Scientist: What surface does this nanobody cover on its target, a winged helix DNA-binding domain-containing protein? Here are the sequences, each numbered sequentially rather than by an antibody scheme.

Target: MPDPGLDPVIHTEARLRVVSALSALGRGDRISFPRLQQLLDMTAGNLSTHLRRLEEADYVTITKTHEGRTPATYVELSDTGRAALDRYTRALRALLGGQL

Starting nanobody: QVQLVQSGGGLVQAGGSLRLSCAASVRIDELFFWGWYRQAPGKQRELVADIPINGLIIYADSGKGRFTISRDNAKNTVYLQMNRLKPEDTAVYYCHALDLKNLGKVAWGQGTQVTVSS

A model of the two together, with the target as the first chain:
């Protein structure tokens, strides 16, 4: 069944890279902001902007905490975000099947 | 637009092996996914395997356990190793990729015939 819509929150190079990296983690696993920044080779401002857009859509969960006296920010793909990425990927594969 | 150049394929006896190759004109880290579909006569095109950019490889059930997809980032090339081939694997195999810098435009290779005789 074709799905003609591609989720505009995910359908950008930067945010697709973000959700894909998060999807590679196990369910319930999270990654620190600096580590995610390093993996994606993004500036802190750029990554923060994209994470805010994803959080507004409920696709990521951002947890701010302290490891002793040191503040830490962790990011994980939410259940809603995982479902959205799955729908997006299925929509792309449907387009592949229809374009040959 | 991304150019995909396939090589490999041909005629092989049942139980044999083949390795397909697909070279891309762009860097591997620009591609969201990269892999193969196949189409047998009179059938719809079906996914065989691909590697999404996050590295979580997907195999269709038909080749699971017999087919291995891999990539060589330095050569911008993806490989499909097909072992223990069966006559039902006979199809035209198409390399495909989606360019992150041009989402919505899918690249396809020229296709290569794989024929497995019993």
């Amino acid at each position: 069944m074709p799905d003609p819509g591609l989720d505009p929150v995910i359908h950008t190079e930067a945010r697709l890279r973000v959700v894909s990296a998060l999807s590679a983690l196990g369910r319930g696993d999270r990654i620190s902001f600096p580590r995610l920044q390093q993996l994606l080779d993004m500036t802190a401002g750029n990554l923060s902007t994209h994470l805010r857009r994803l959080e507004e859509a409920d696709y990521v969960t951002i947890t701010k905490t302290h490891e002793g006296r040191t503040p830490a920010t962790y990011v994980e793909l939410s259940d809603t975000g995982r479902a959205a990425l799955d729908r997006y990927t299925r929509a792309l594969r449907a387009l592949l099947g229809g374009q040959l | 637009q991304v150019q995909l150049v396939q090589s490999g394929g041909g005629l092989v006896q049942a139980g044999g092996s083949l390795r397909l190759s697909c070279a891309a004109s762009v860097r591997i880290d620009e591609l969201f996914f990269w892999g193969w579909y196949r189409q047998a006569p009179g059938k719809q095109r079906e996914l065989v395997a691909d590697i999404p950019i996050n590295g979580l490889i997907i195999y269709a059930d038909s080749g699971k356990g017999r087919f291995t997809i891999s990539r060589d980032n330095a050569k911008n090339t993806v490989y499909l190793q097909m072992n223990r081939l069966k006559p039902e694997d006979t199809a035209v195999y198409y390399c495909h990729a989606l360019d992150l810098k041009n989402l919505g435009k899918v690249a396809w290779g020229q296709g290569t015939q794989v024929t497995v005789s019993s």

Colleague: It covers an early helix bearing the target's L16 and R17, a late helix bearing Y88, L92, R93 and L96, and the adjoining loops. All structures and binding outcomes here are computed, with nothing measured in a lab.

Scientist: Each design is compared with the best so far, the reference, and every swap is in the binder. What about F to T at position 32, in CDR1?

Colleague: That is predicted to bind worse. F32 lies against the target's L16, Y88 and L92, while the threonine design has no reliable placement. Threonine is probably too small to bridge the helices.

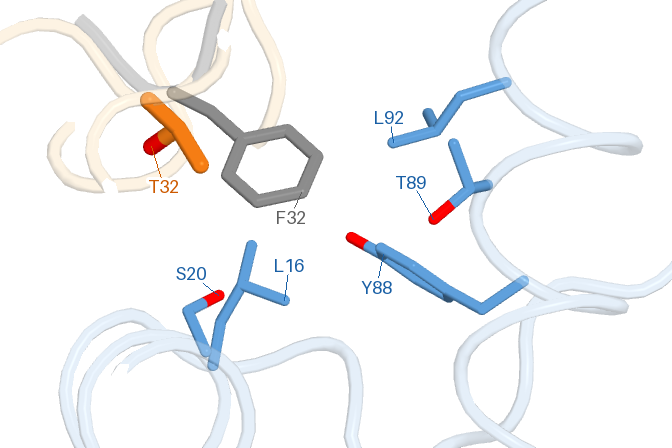
F to T at position 32, overlaid near target L16, Y88 and L92, with the old side chain gray, the new orange and the target blue. The close-ups each come from a single predicted structure, whose polar contacts are dashed; some don't hold up in repeat predictions, and the text doesn't count them.

Scientist: And V to N at position 106, in CDR3?

Colleague: It is predicted to bind more weakly. Valine touches the target's L96, and with asparagine the binding arrangement becomes uncertain. A polar amide likely makes a poor partner for leucine.

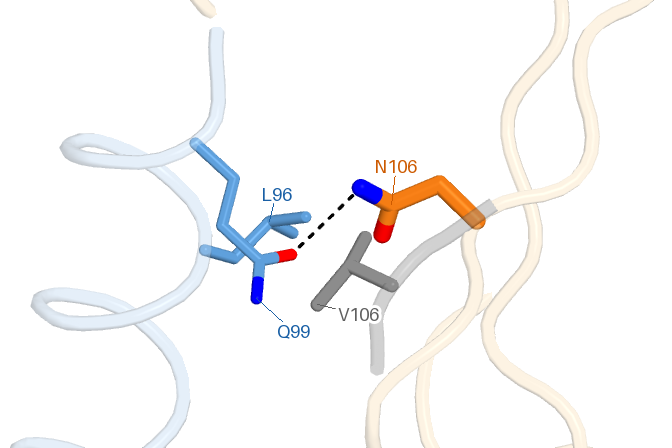
V to N at position 106, near target L96 and Q99.

Scientist: What does D to Y at position 50, in CDR2, do?

Colleague: The prediction is worse binding. D50 forms a salt bridge with the target's R93, which neutral tyrosine cannot reproduce. That may be why no dependable complex emerges.

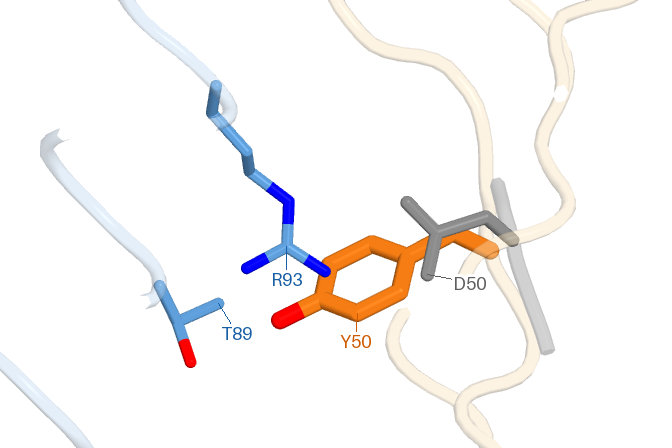
D to Y at position 50, overlaid near target T89 and R93.

Scientist: Suppose we combine F to I at position 32 with L to Y at 100 and L to R at 103, both in CDR3.

Colleague: Together they are predicted to bind worse, with no trustworthy placement. In the reference, the binder's L100 meets target L16 and R17, and its L103 meets H11, T12 and L16. All the swaps disturb nonpolar contacts around L16, so none can be singled out.

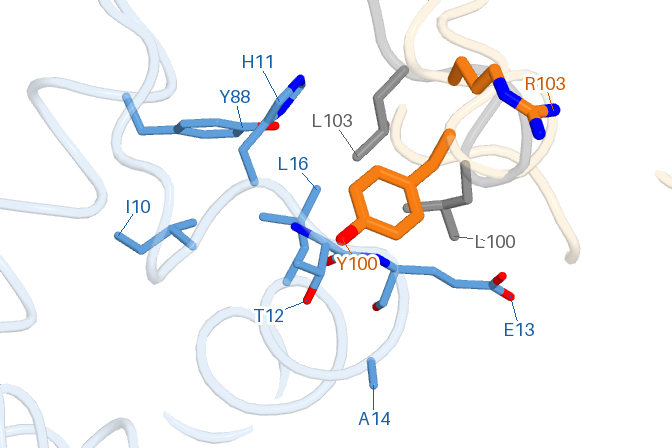
L to Y at position 100 and L to R at 103, overlaid near target H11, T12 and L16.

Scientist: Then F to I at position 32 alone?

Colleague: This too is predicted to bind more weakly, and its position on the target is unclear. Isoleucine is hydrophobic, so reaching the target's L16, Y88 and L92 seems to take a ring's length and flat face as well.

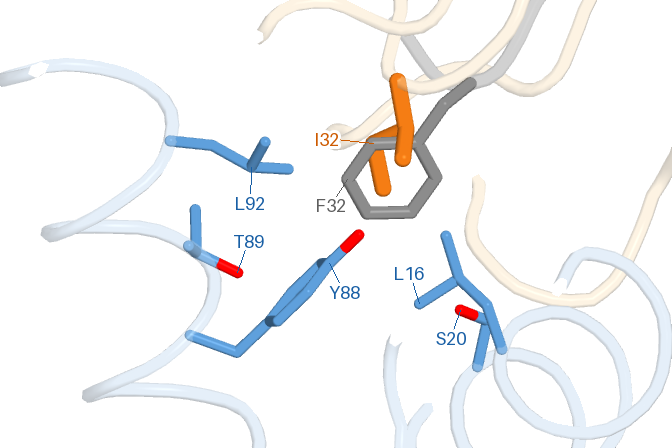
F to I at position 32, near target L16, Y88 and L92.

Scientist: How about L to E at position 100?

Colleague: Binding is predicted to be worse, without a settled complex. Glutamate might seem to suit the target's R17, but it replaces leucine's contact with L16 and R17 by a charge that also sits near the acidic E13.

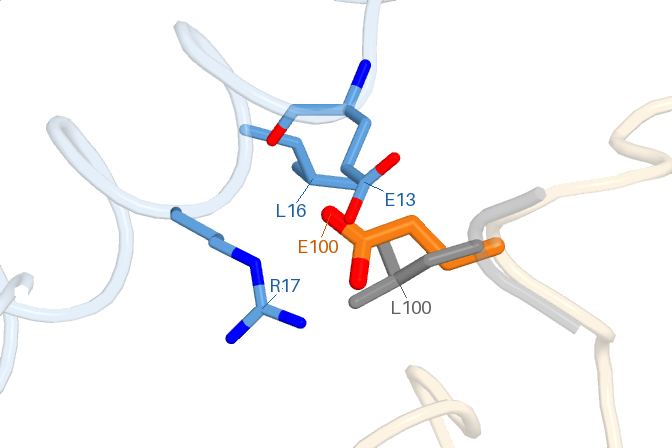
L to E at position 100, overlaid near target E13, L16 and R17.

Scientist: What about F to Y at position 32, with P to L at 52 and I to N at 58 in CDR2?

Colleague: That design is predicted to bind far better and becomes the reference. Y32 keeps a ring against the target's L16 and L92 and adds a hydrogen bond to T89, though the Y88 contact drops out. L52 grazes T89 and R93, where proline made no lasting contact, and N58 only brushes R93, as isoleucine did. The hydrogen bond is a plausible contributor, but the swaps share the credit.

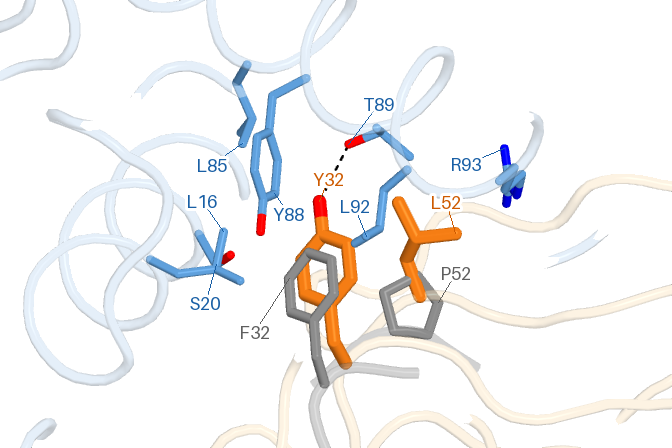
F to Y at position 32 and P to L at 52, near target L16, T89, L92 and R93.

Scientist: From there, Y to S at position 32, N to M at 58 and L to V at 103?

Colleague: The combination is predicted to bind far worse and lacks a credible placement. Serine keeps a hydroxyl but no ring to carry it toward the target's T89, and valine has less reach toward H11, T12 and L16. Either could matter, as could methionine near R93.

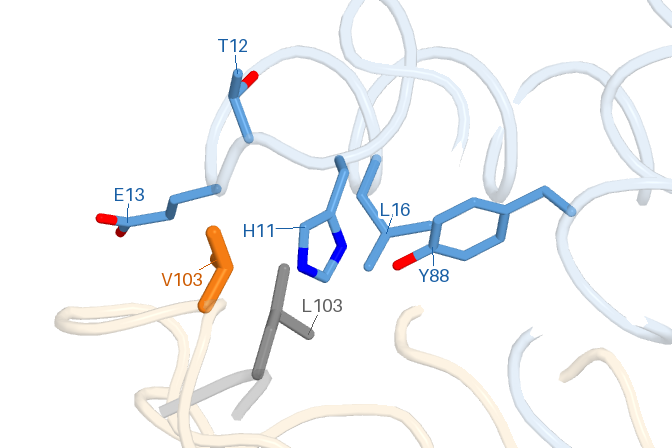
L to V at position 103, near target H11, T12 and L16.

Scientist: And L to I at position 98, in CDR3?

Colleague: It is predicted to bind about as well, so the reference stays. Both isomers rest against the target's L92 and L96. Elsewhere, the binder's F33 gains contact with R93, while its K101 loses contact with E13.

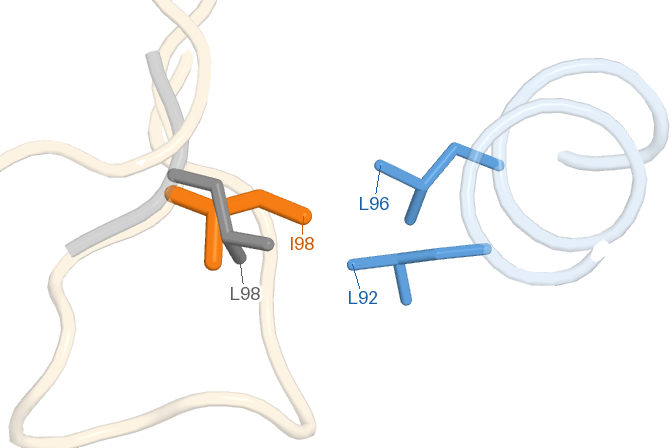
L to I at position 98, near target L92 and L96.

Scientist: What happens with L to A at position 100?

Colleague: It is predicted to bind far more weakly. Alanine gives up the target's L16 and R17 and merely skims E13. The binder's N58 settles against R93, but that apparently cannot offset the lost nonpolar surface.

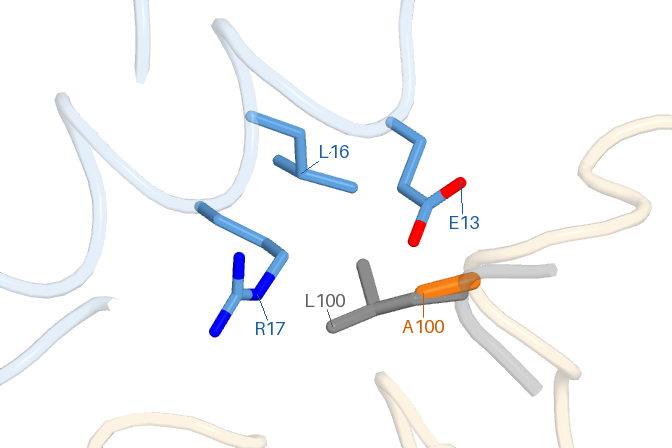
L to A at position 100, near target E13, L16 and R17.

Scientist: Take Y to S at position 32, L to W at 98 and L to E at 100 together.

Colleague: Far worse binding is predicted, with no reliable arrangement. The design removes the ring between the target's helices, puts bulk beside L92 and L96, and brings charge to L16. Their separate effects can't be untangled.

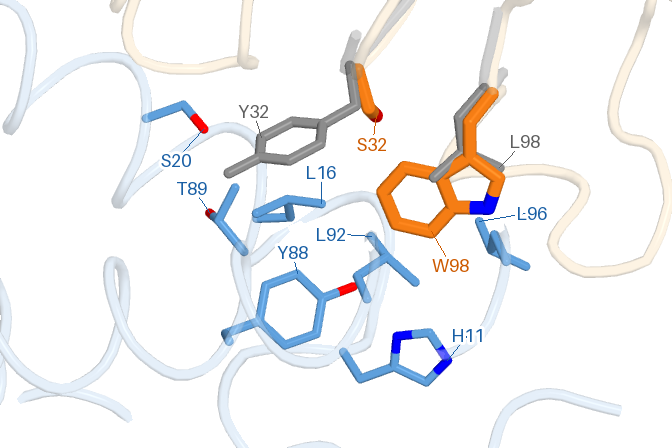
Y to S at position 32 and L to W at 98, overlaid near target L16, T89, L92 and L96.

Scientist: How does V to M at position 106 fare?

Colleague: It is predicted to bind more tightly and is the new reference. Methionine still touches the target's L96 and, unlike asparagine, keeps that contact nonpolar. The binder's F33 shifts from L96 toward T89 and R93, its Y37 reaches G97, and its K101 leaves E13. The longer side chain may help by reseating its neighbors.

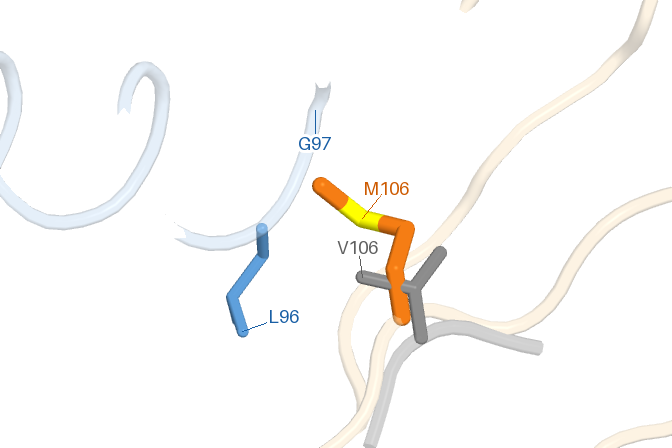
V to M at position 106, near target L96 and G97.

Scientist: And L to F at position 98?

Colleague: That one is predicted to bind worse. Phenylalanine keeps the target's L92 but loses L96. The binder's F33, Y37 and H96 move against L96, while F33 leaves T89 and R93 and Y37 leaves G97. The ring seems to fit less well than leucine or isoleucine.

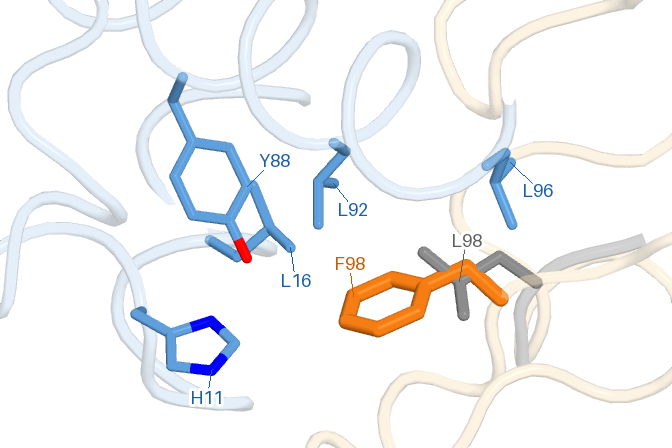
L to F at position 98, near target L92 and L96.

Scientist: What about F to D at position 33, in CDR1?

Colleague: The design is predicted to bind far worse, and its placement is unresolved. F33 covers the target's T89, L92 and R93. Burying a carboxylate against L92 probably costs more than attraction to R93 repays.

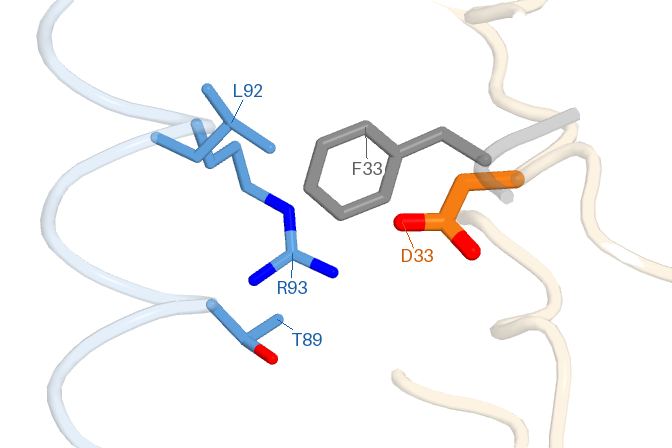
F to D at position 33, overlaid near target T89, L92 and R93.

Scientist: And L to Q at position 100?

Colleague: It is predicted to bind far more weakly, with no convincing complex. Glutamine is neutral and close to leucine in size, which suggests that target L16 and the stem of R17 want nonpolar bulk.

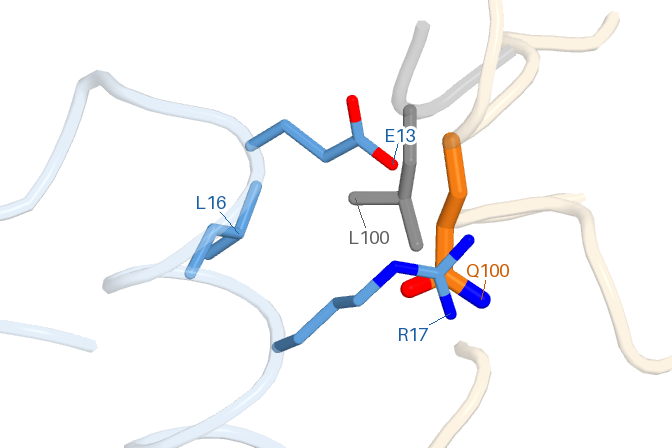
L to Q at position 100, overlaid near target E13, L16 and R17.

Scientist: What does F to M at position 33 give?

Colleague: It is predicted to bind better and takes over as the reference. Methionine keeps only the target's L92, yet the binder's Y32 regains Y88, and its Y37 and H96 meet L96. Some packing goes, between binder Y32 and T89, L98 and L96, and W108 and G97. A flexible nonpolar chain may let its neighbors settle, though the contacts alone don't explain the gain.

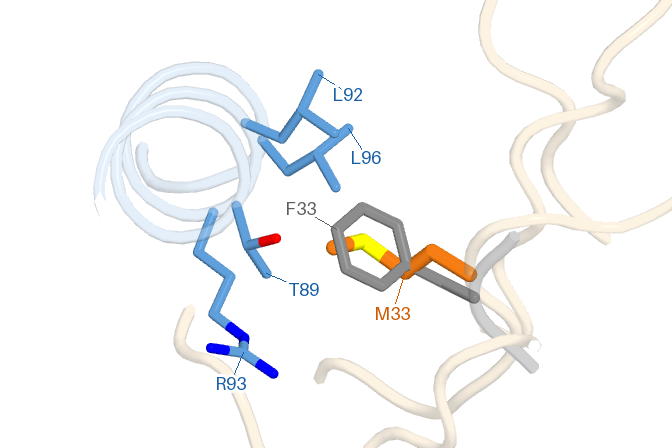
F to M at position 33, near target T89, L92, R93 and L96.

Scientist: Consider I to L at position 53 and I to K at 57, in CDR2, with G to D at 104, in CDR3.

Colleague: Predicted binding is essentially unchanged, and the reference stands. L53 sits more fully against the target's S20, while positions 57 and 104 stay clear of the target. The binder's D29 gains a backbone hydrogen bond to R17 and its M33 reaches R93, but its R45 loses a hydrogen bond to the Q99 backbone.

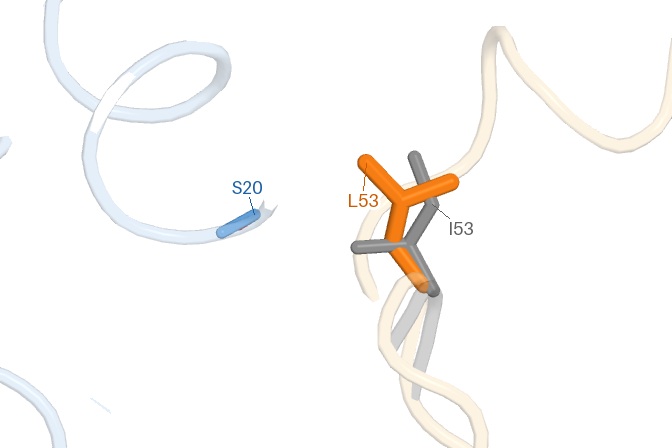
I to L at position 53, near target S20.

Scientist: And G to D at position 104 by itself?

Colleague: It is predicted to bind much like the reference, so it isn't kept. Aspartate only grazes the target's M1, and the binder's R45 again loses its bond to Q99. A position this peripheral appears to tolerate charge.

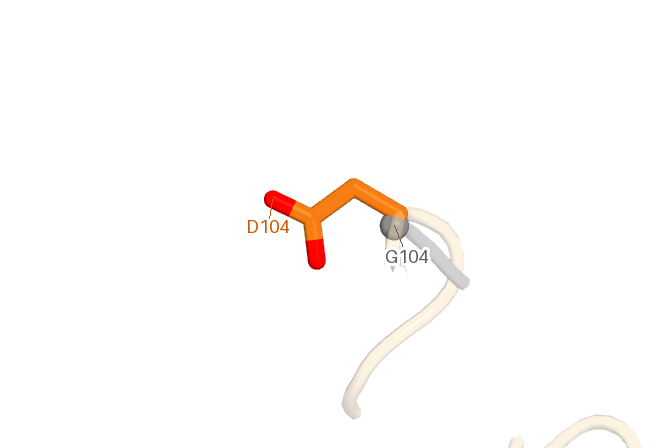
G to D at position 104, with no target residue close enough to draw.

Scientist: Which design is best overall?

Colleague: The one carrying Y32, M33, L52, N58 and M106. It is predicted to bind far better than the start, with a confidently modelled interface.

Final nanobody: QVQLVQSGGGLVQAGGSLRLSCAASVRIDELYMWGWYRQAPGKQRELVADILINGLINYADSGKGRFTISRDNAKNTVYLQMNRLKPEDTAVYYCHALDLKNLGKMAWGQGTQVTVSS

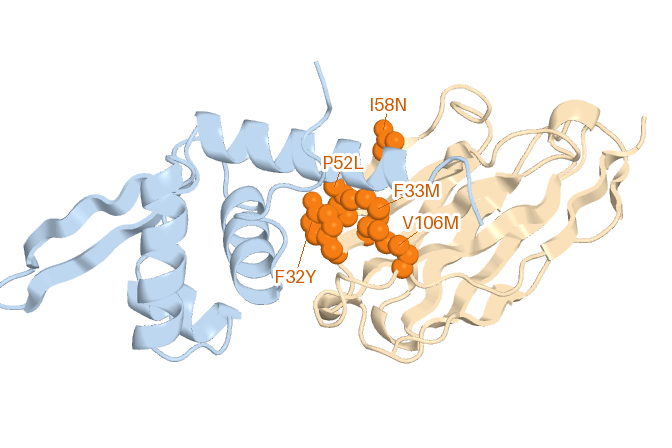
The final complex, with the target pale blue, the binder pale orange and side chains that differ from the start as orange spheres.

Scientist: So what does this target want from a binder?

Colleague: The predictions favor nonpolar cover for the target's L16, L92 and L96, edged by polar partners. On the binder, that means an aromatic ring at 32, with tyrosine able to bond to T89, and methionine at 33 and 106. They favor leucine or isoleucine at 98, leucine at 100, and aspartate at 50 facing R93. L103 and the framework's Y37 and R45 also contact the target, though none is tested alone. Avoid shrinking 32 or 100, a ring at 98, losing the charge at 50, and polar or charged side chains at 33, 100 or 106.